Designing a minibinder against an ASCH domain

A tryptophan sits in a surface loop of an ASCH domain-containing protein from Pseudomonadota, followed by a leucine and two prolines. This nonpolar stretch, with charged residues nearby, is the target site for a 93-residue minibinder. All structures and effects on binding described here are inferred by computation, not measured.

Target: MSRFALSIVKPAVDDILSGTKQVEIRSWLPPKIPMRDLVLVQNTIFLRQDGQEDPNGIALAVVDIVGVHDWTPEIARAQGKQWSAGYVCWELANVRAIDPPAPCVAKRGIYAVELLQDPVA

Starting binder: PPPPPTPAEQADFRRRLRAIAEEPDGATAVRQFAALVAELGKDRVRALFRREPRAARMRVMRAFLEKFNGDPPLDLLYFIASLNADEDDPEYQ

Here is the predicted structure of the unmutated complex.
Amino acid sequence: MSRFALSIVKPAVDDILSGTKQVEIRSWLPPKIPMRDLVLVQNTIFLRQDGQEDPNGIALAVVDIVGVHDWTPEIARAQGKQWSAGYVCWELANVRAIDPPAPCVAKRGIYAVELLQDPVA
Amino acid sequence: PPPPPTPAEQADFRRRLRAIAEEPDGATAVRQFAALVAELGKDRVRALFRREPRAARMRVMRAFLEKFNGDPPLDLLYFIASLNADEDDPEYQ
Repeated sequence: MSRFALSIVKPAVDDILSGTKQVEIRSWLPPKIPMRDLVLVQNTIFLRQDGQEDPNGIALAVVDIVGVHDWTPEIARAQGKQWSAGYVCWELANVRAIDPPAPCVAKRGIYAVELLQDPVA
Repeated sequence: PPPPPTPAEQADFRRRLRAIAEEPDGATAVRQFAALVAELGKDRVRALFRREPRAARMRVMRAFLEKFNGDPPLDLLYFIASLNADEDDPEYQ
């Protein structure tokens, strides 16, 4: 089954699953809102260049992106992060674990993955 | 690799992209963008778009989010994702 996926460097997807992380901060926008059934692939390195991949990705969760709002200095301060202009918060909802987690190659941006089992238990 | 865009080509692209972003009818804007992609090709549009300033790229993408409240064709959606998500460190904080 082909699905949209997003890579996030560890431990961010673990934090999303635990509920301690409720937004994903990016300098770019999801291609649509709502974006339903987005697979989150947790990987090990930041993918900084076109075509760069991380073979150690693990599809851990499925989420919906239900909105965006600006990542403000006030929000950054509340998160204990240094603020920088040009970022938005992607609003995460309906977080569901993939069980068992599925290995996959992590890629930049939003990409297609083929999952052997339905995500969500 | 294809030759880099010329300044005239870039200026024309910027003008056309702005017209699409300012189009009040979302279905028309989607068709105009799809037609632009079909005319220039995906690789050329990507090259032209990435040379635009970040603020301009973000403004266009916000306009597209407001207009694409339906389900665009999957191929177009994949392409928009590839344009929008490219180069920035996603967790660089």

At the start, the binder's fourth helix lies against target L29, K32 and I33, its fifth helix covers target F4 and P31, and its C-terminal tail passes target W28. Each design makes substitutions in the parent, meaning the best design so far.

Q: What does A85D/E87D/E91P do in the binder's tail?

A: It is predicted to boost binding and becomes the parent. Binder A85 touched target W28, whereas D85 forms a salt bridge with target R108, despite lying near the like charge of target D50. Binder E87 hardly reached the target, but the shorter D87 pairs with target R26 and hydrogen-bonds to the backbone of target L47. Binder P91 removes a negative charge near target E24 and makes a backbone hydrogen bond with target Q82. Better charge matching is a plausible reason, but the pose also shifts, and no single substitution can take the credit.

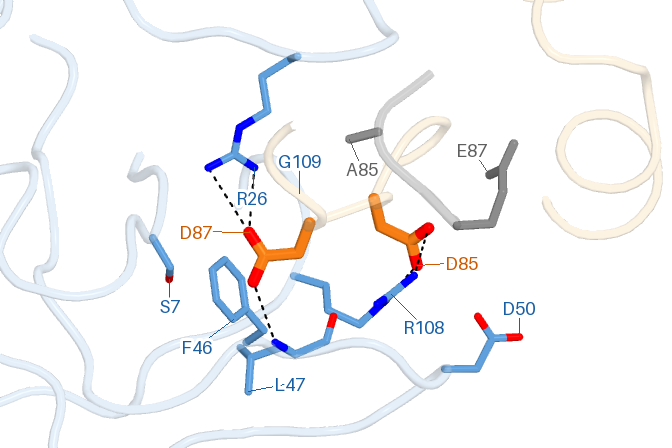
A85D and E87D near target R26, L47, D50 and R108, with old side chains gray, new ones orange and target residues blue. Dashes in these pictures mark polar contacts in a single prediction; the text goes by what most predictions agree on, which may be fewer bonds.

Q: How does N84F, an aromatic ring just past the fifth helix, fare?

A: Predicted affinity decreases, and the parent stays. Both side chains rest against target W28, but binder I80 now loses target P31, and the tail loses backbone hydrogen bonds to target G80 and Q82. Accommodating the ring may cost more than the contacts gained elsewhere return.

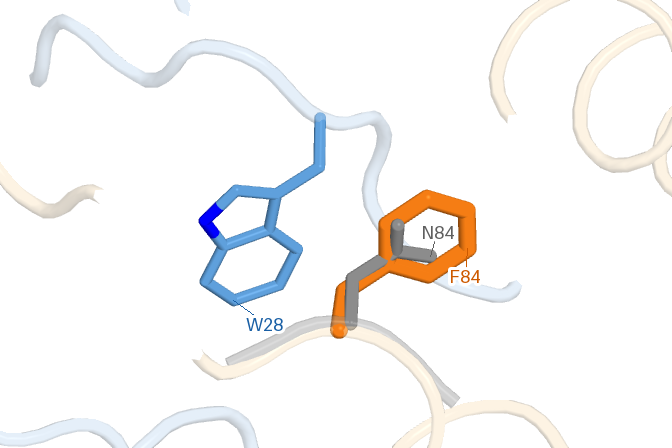
N84F beside target W28.

Q: What if D85Q replaces an acid in the tail with a neutral amide?

A: This is expected to reduce affinity, so binder D85 is kept. Glutamine avoids the repulsion from target D50, but it gives up the salt bridge and hydrogen bond with target R108 and only grazes the surface. The attraction to the arginine appears to outweigh the nearby like charge.

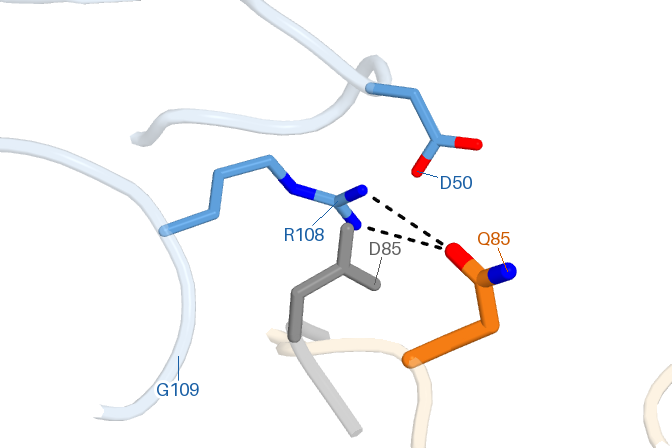
D85Q with target D50, R108 and G109.

Q: What follows from L65R, which puts a positive charge on the fourth helix?

A: It is predicted to destabilize the complex severely and is dropped. Binder L65 nestles among target L29, P31, K32 and I33. The arginine variant yields no reliable pose, so its contacts cannot be read, but a charge probably suits neither the nonpolar neighbors nor the lysine.

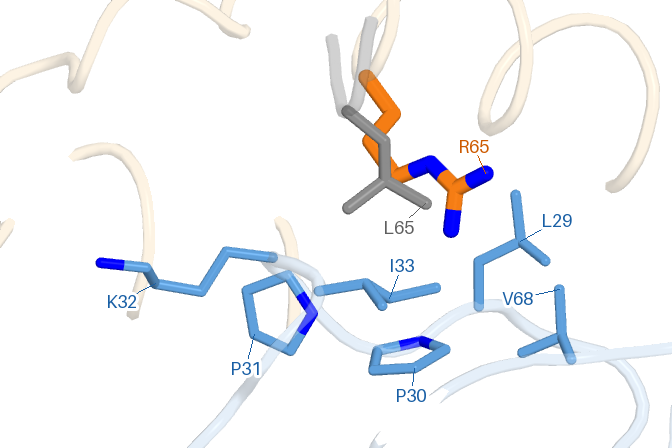
L65R with the target loop from L29 to I33.

Q: How does the binder respond to V30A/M61D, in its second and fourth helices?

A: Predicted affinity increases greatly, making this the new parent. Binder position 30 has no lasting target contact with either side chain. Binder M61 leaned on target L29, and D61 keeps that contact while adding a hydrogen bond to its backbone. A salt bridge from binder R50 to target D50 also appears. A carboxylate is a good partner for an exposed backbone NH, which may explain the gain, although V30A could contribute through the fold.

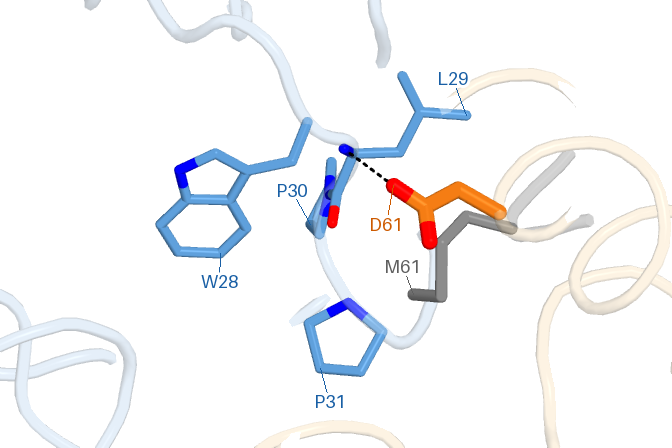
M61D beside target W28, L29, P30 and P31.

Q: What happens when M58Y places an aromatic side chain on the fourth helix?

A: It is predicted to diminish binding sharply, and methionine stays. Binder M58 touches target S27, W28, L29 and V88, of which tyrosine retains only L29 and V88. Binder R62 also loses target L29. A flexible chain can probably follow this loop more closely than a rigid ring.

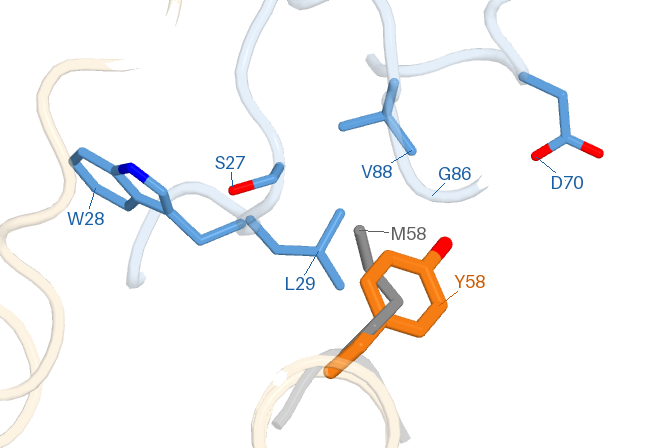
M58Y among target S27, W28, L29 and V88.

Q: What is the effect of D88M, from acidic to nonpolar in the tail?

A: The substitution is predicted to destabilize the complex and is not kept. The salt bridge from binder D88 to target R48 gives way to simple packing, and binder D89 loses its pairing with target K81. Nonpolar contact seems a poor exchange among these basic residues.

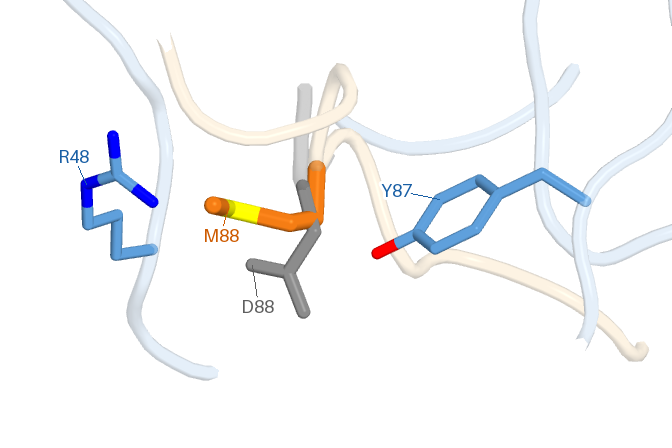
D88M with target R48 and Y87.

Q: How does R50L, in the third helix, compare with the parent?

A: Predicted affinity decreases, so the parent stands. Binder R50 forms a salt bridge with target D50, while the shorter, uncharged leucine finds no consistent partner. That lost attraction is the likely cost, though binder D89 also leaves target F46.

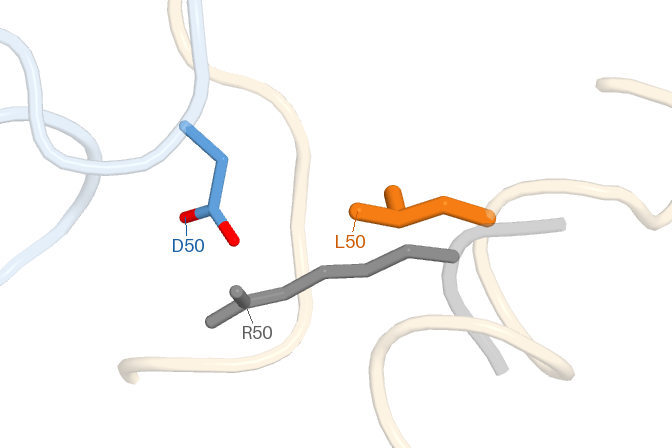
R50L and target D50.

Q: What does Y78E, from ring to acid on the fifth helix, bring?

A: It is expected to enhance affinity and is carried forward. Glutamate touches target F4 as tyrosine did, and binder D88 gains a contact with target Y87. These small differences do not clearly explain the improvement.

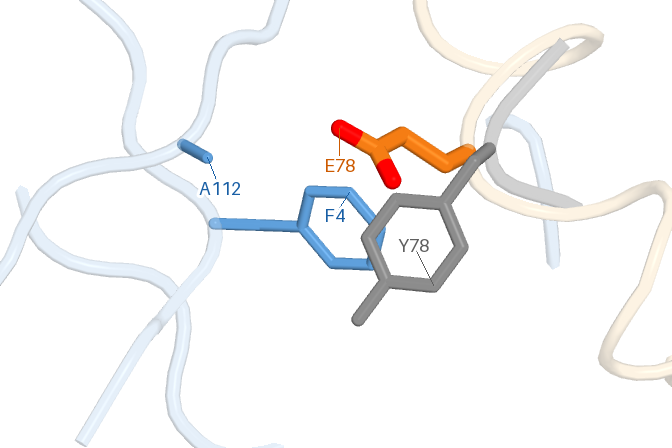
Y78E near target F4 and A112.

Q: What if R62K/E78Y/D88N restores that tyrosine while altering the fourth helix and the tail?

A: The combination is predicted to diminish binding and is set aside. Binder K62 still touches target L29 but lacks the arginine's salt bridge to target D70. Binder Y78 reaches target A112 as well as F4. Binder D88, which in this parent meets target S27 and Y87, becomes an asparagine bonded to the backbone of target S7 and L47. The pose shifts and binder D71 loses its salt bridge with target K32, so the cause cannot be narrowed to one substitution.

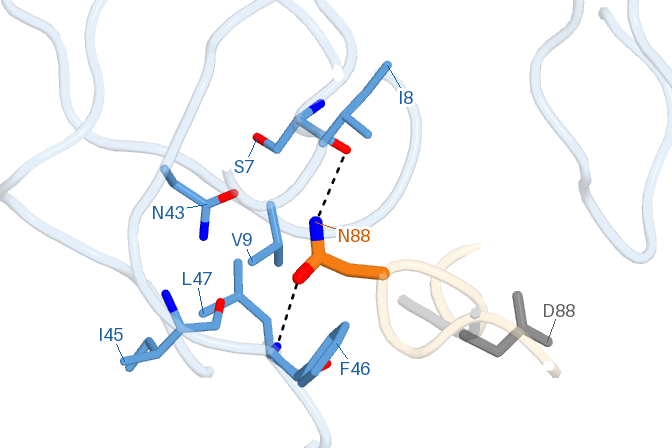
D88N near target S7 and L47, with the old binder laid onto the new pose.

Q: How does S82W, a bulky addition to the fifth helix, turn out?

A: It is expected to reduce affinity, and serine remains. Binder S82 only brushes target I110, and tryptophan makes no stable contact despite its size. Binder R62 meanwhile loses its salt bridge with target D70, suggesting an indirect cost.

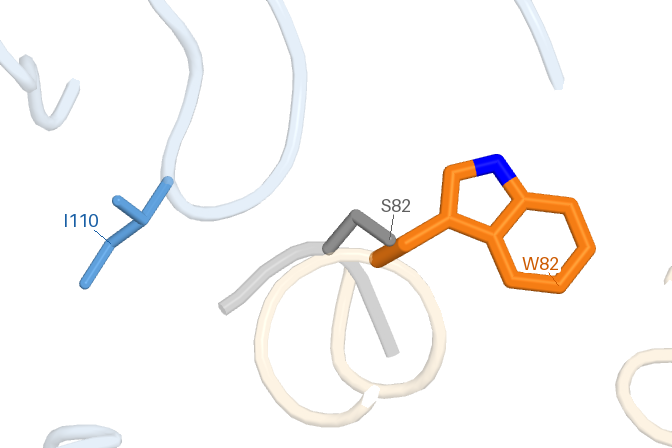
S82W near target I110.

Q: What comes of R54M/G70I/S82F, which adds nonpolar side chains to the fourth helix, the fifth and the loop between them?

A: Predicted affinity decreases steeply, leaving the parent in place. Binder M54 settles against target S27 and G86, where arginine made only glancing contact, and binder F82 finds no partner. Binder I70 loses the glycine's backbone hydrogen bond with target I33, and binder D71 and P72 both let go of target K32. A branched residue may distort a turn that glycine allows, though this substitution is not tested alone.

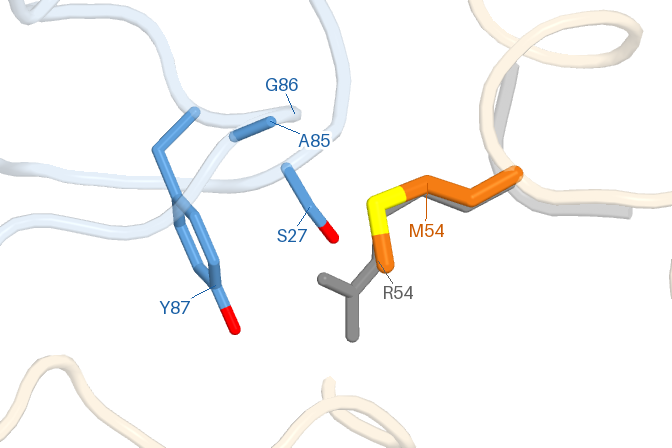
R54M with target S27, G86 and Y87.

Q: What about M58F, the earlier ring without its hydroxyl?

A: It is predicted to destabilize the complex markedly, so binder M58 is retained. Like tyrosine, phenylalanine keeps target L29 and V88 but misses S27 and W28. The salt bridge between binder R62 and target D70 also goes. Together, the variants point to ring shape as the difficulty, more than the hydroxyl.

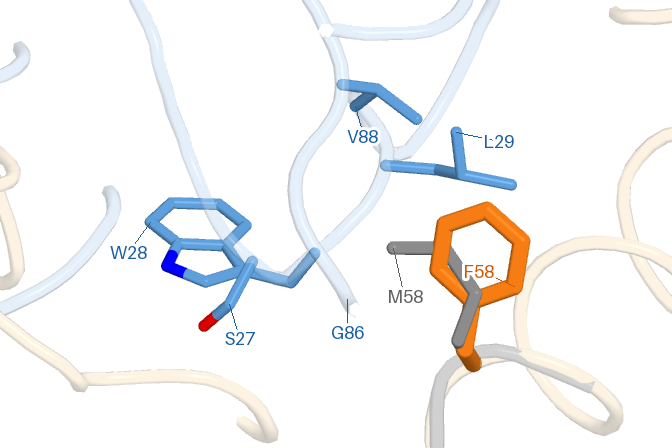
M58F among target S27, W28, L29 and V88.

Q: Where does R54N/L77I/D86E, spanning the fourth helix, fifth helix and tail, lead?

A: It is expected to reduce affinity greatly and is discarded. Binder position 54 still only skims the target, and binder I77 meets target F4, P31 and K32 just as leucine did. Binder E86 keeps the backbone hydrogen bond to target W28 and adds one to target R26, while binder D85 loses its own to target R108. The contacts do not account for so large a loss.

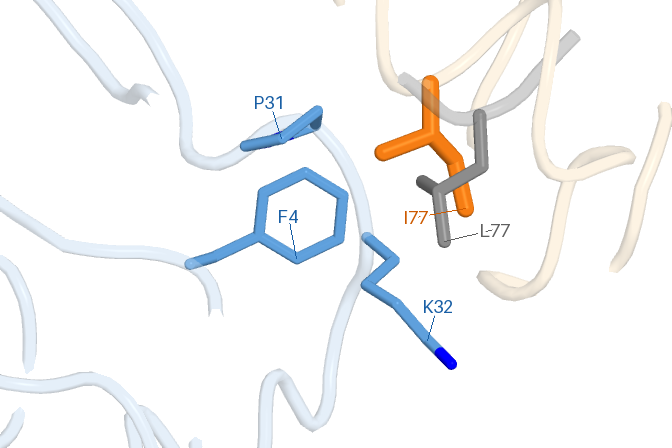
L77I with target F4, P31 and K32.

Q: What does R50K do, exchanging one basic residue for another in the third helix?

A: This swap is predicted to diminish binding, and arginine stays. Lysine preserves the salt bridge with target D50 but sits close to the like charge of target R108. Binder D85 loses its hydrogen bond to that arginine, and binder D87 its salt bridge with target R26. Where a charge sits seems to matter as well as its sign.

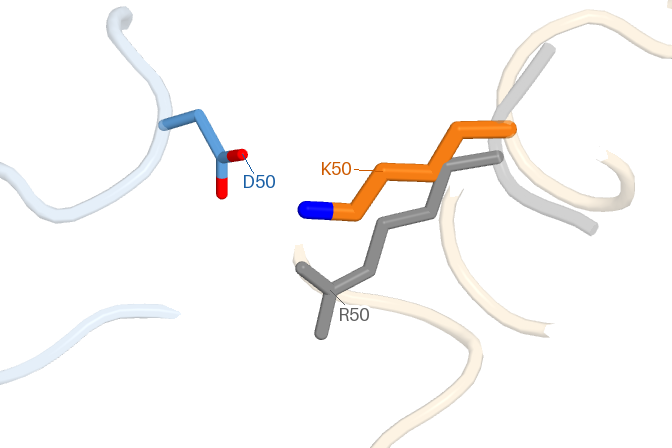
R50K and target D50.

Q: How does R54H/P91T, in the fourth helix and the tail, fare?

A: Predicted affinity decreases, and neither substitution is kept. Unlike the loosely placed arginine, binder H54 hydrogen-bonds to the backbone of target S27 and G86. Binder T91 trades the proline's backbone bond with target Q82 for contacts with target I25, W71 and K81. Binder D89 leaves target F46 and K81 to pair with target K21, close to the like charge of target E24. The rearranged tail may offset the new contacts.

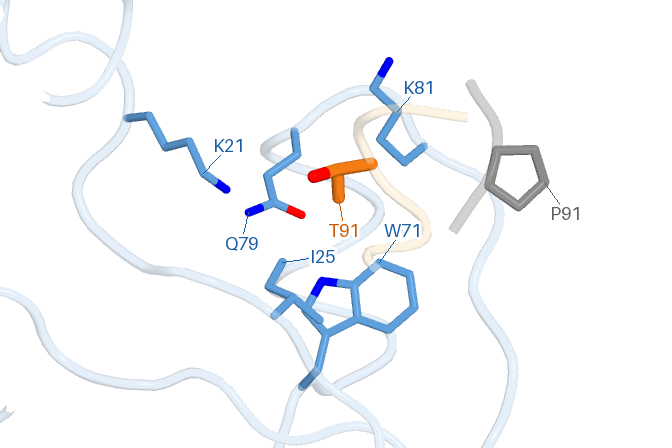
P91T near target I25, W71 and K81, with the old binder laid onto the new pose.

Q: What results from L65Y/L77I, replacing a leucine on each of the fourth and fifth helices?

A: The pair is predicted to diminish binding strongly, so both leucines stay. Binder Y65 holds target L29 and I33 but loses K32, while binder I77 holds target F4 but loses P31 and K32. Leucine's shape probably fits this loop better, although the two effects cannot be separated.

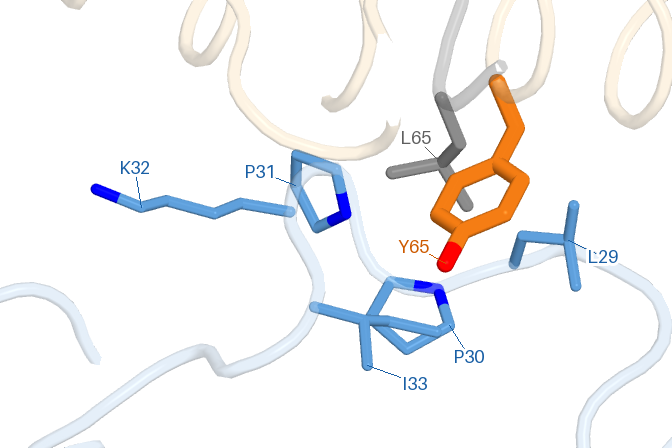
L65Y with the target loop from L29 to I33.

Q: What happens when F79V shrinks a side chain on the fifth helix?

A: It is predicted to stabilize the complex and becomes the parent. Neither side chain keeps contact with the target, and binder E78 ceases to touch target F4. The contacts offer no explanation, though an effect on the binder's own packing is possible.

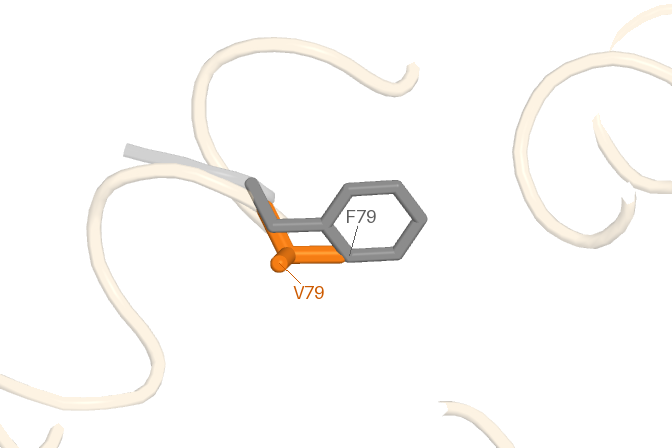
F79V, with no target residue close enough to be drawn.

The best design overall carries V30A/M61D/Y78E/F79V/A85D/E87D/E91P. Its interface is confidently modelled, and its predicted affinity is far above that of the starting binder.

Final binder: PPPPPTPAEQADFRRRLRAIAEEPDGATAARQFAALVAELGKDRVRALFRREPRAARMRVDRAFLEKFNGDPPLDLLEVIASLNDDDDDPPYQ

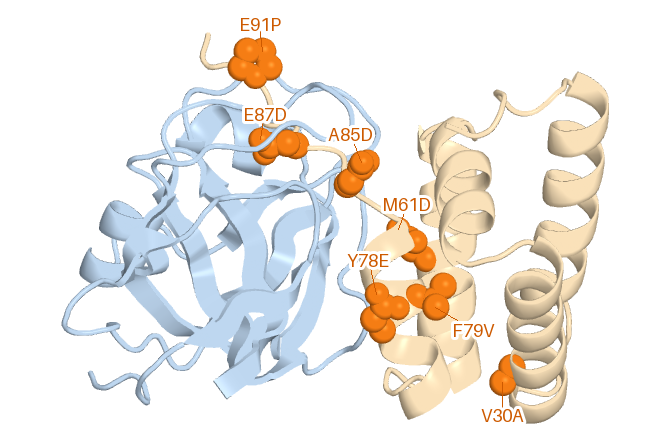
The whole final complex, with the target pale blue, the binder pale orange and side chains that differ from the start as orange spheres.

The predictions favor a binder that covers the target loop from S27 to I33 with aliphatic side chains: methionine at binder position 58 and leucines at 65 and 77, with binder I80 and A81 against target P31. Polar contacts surround them in the best design. Binder D61 bonds to the backbone of target L29, binder G70 to that of target I33, and binder R62 and D71 pair with target D70 and K32, respectively.

In the tail, the predictions favor short acids facing basic residues, with binder D85, D87 and D89 meeting target R108, R26 and K81, followed by binder P91 along the backbone of target Q82. They also favor keeping binder N84 beside target W28, and retaining binder R50 and D88, although those two make no firm contact in the final model. They disfavor aromatic rings at binder positions 58, 82 and 84, arginine at 65, and removal of the negative charge at 85 or 88.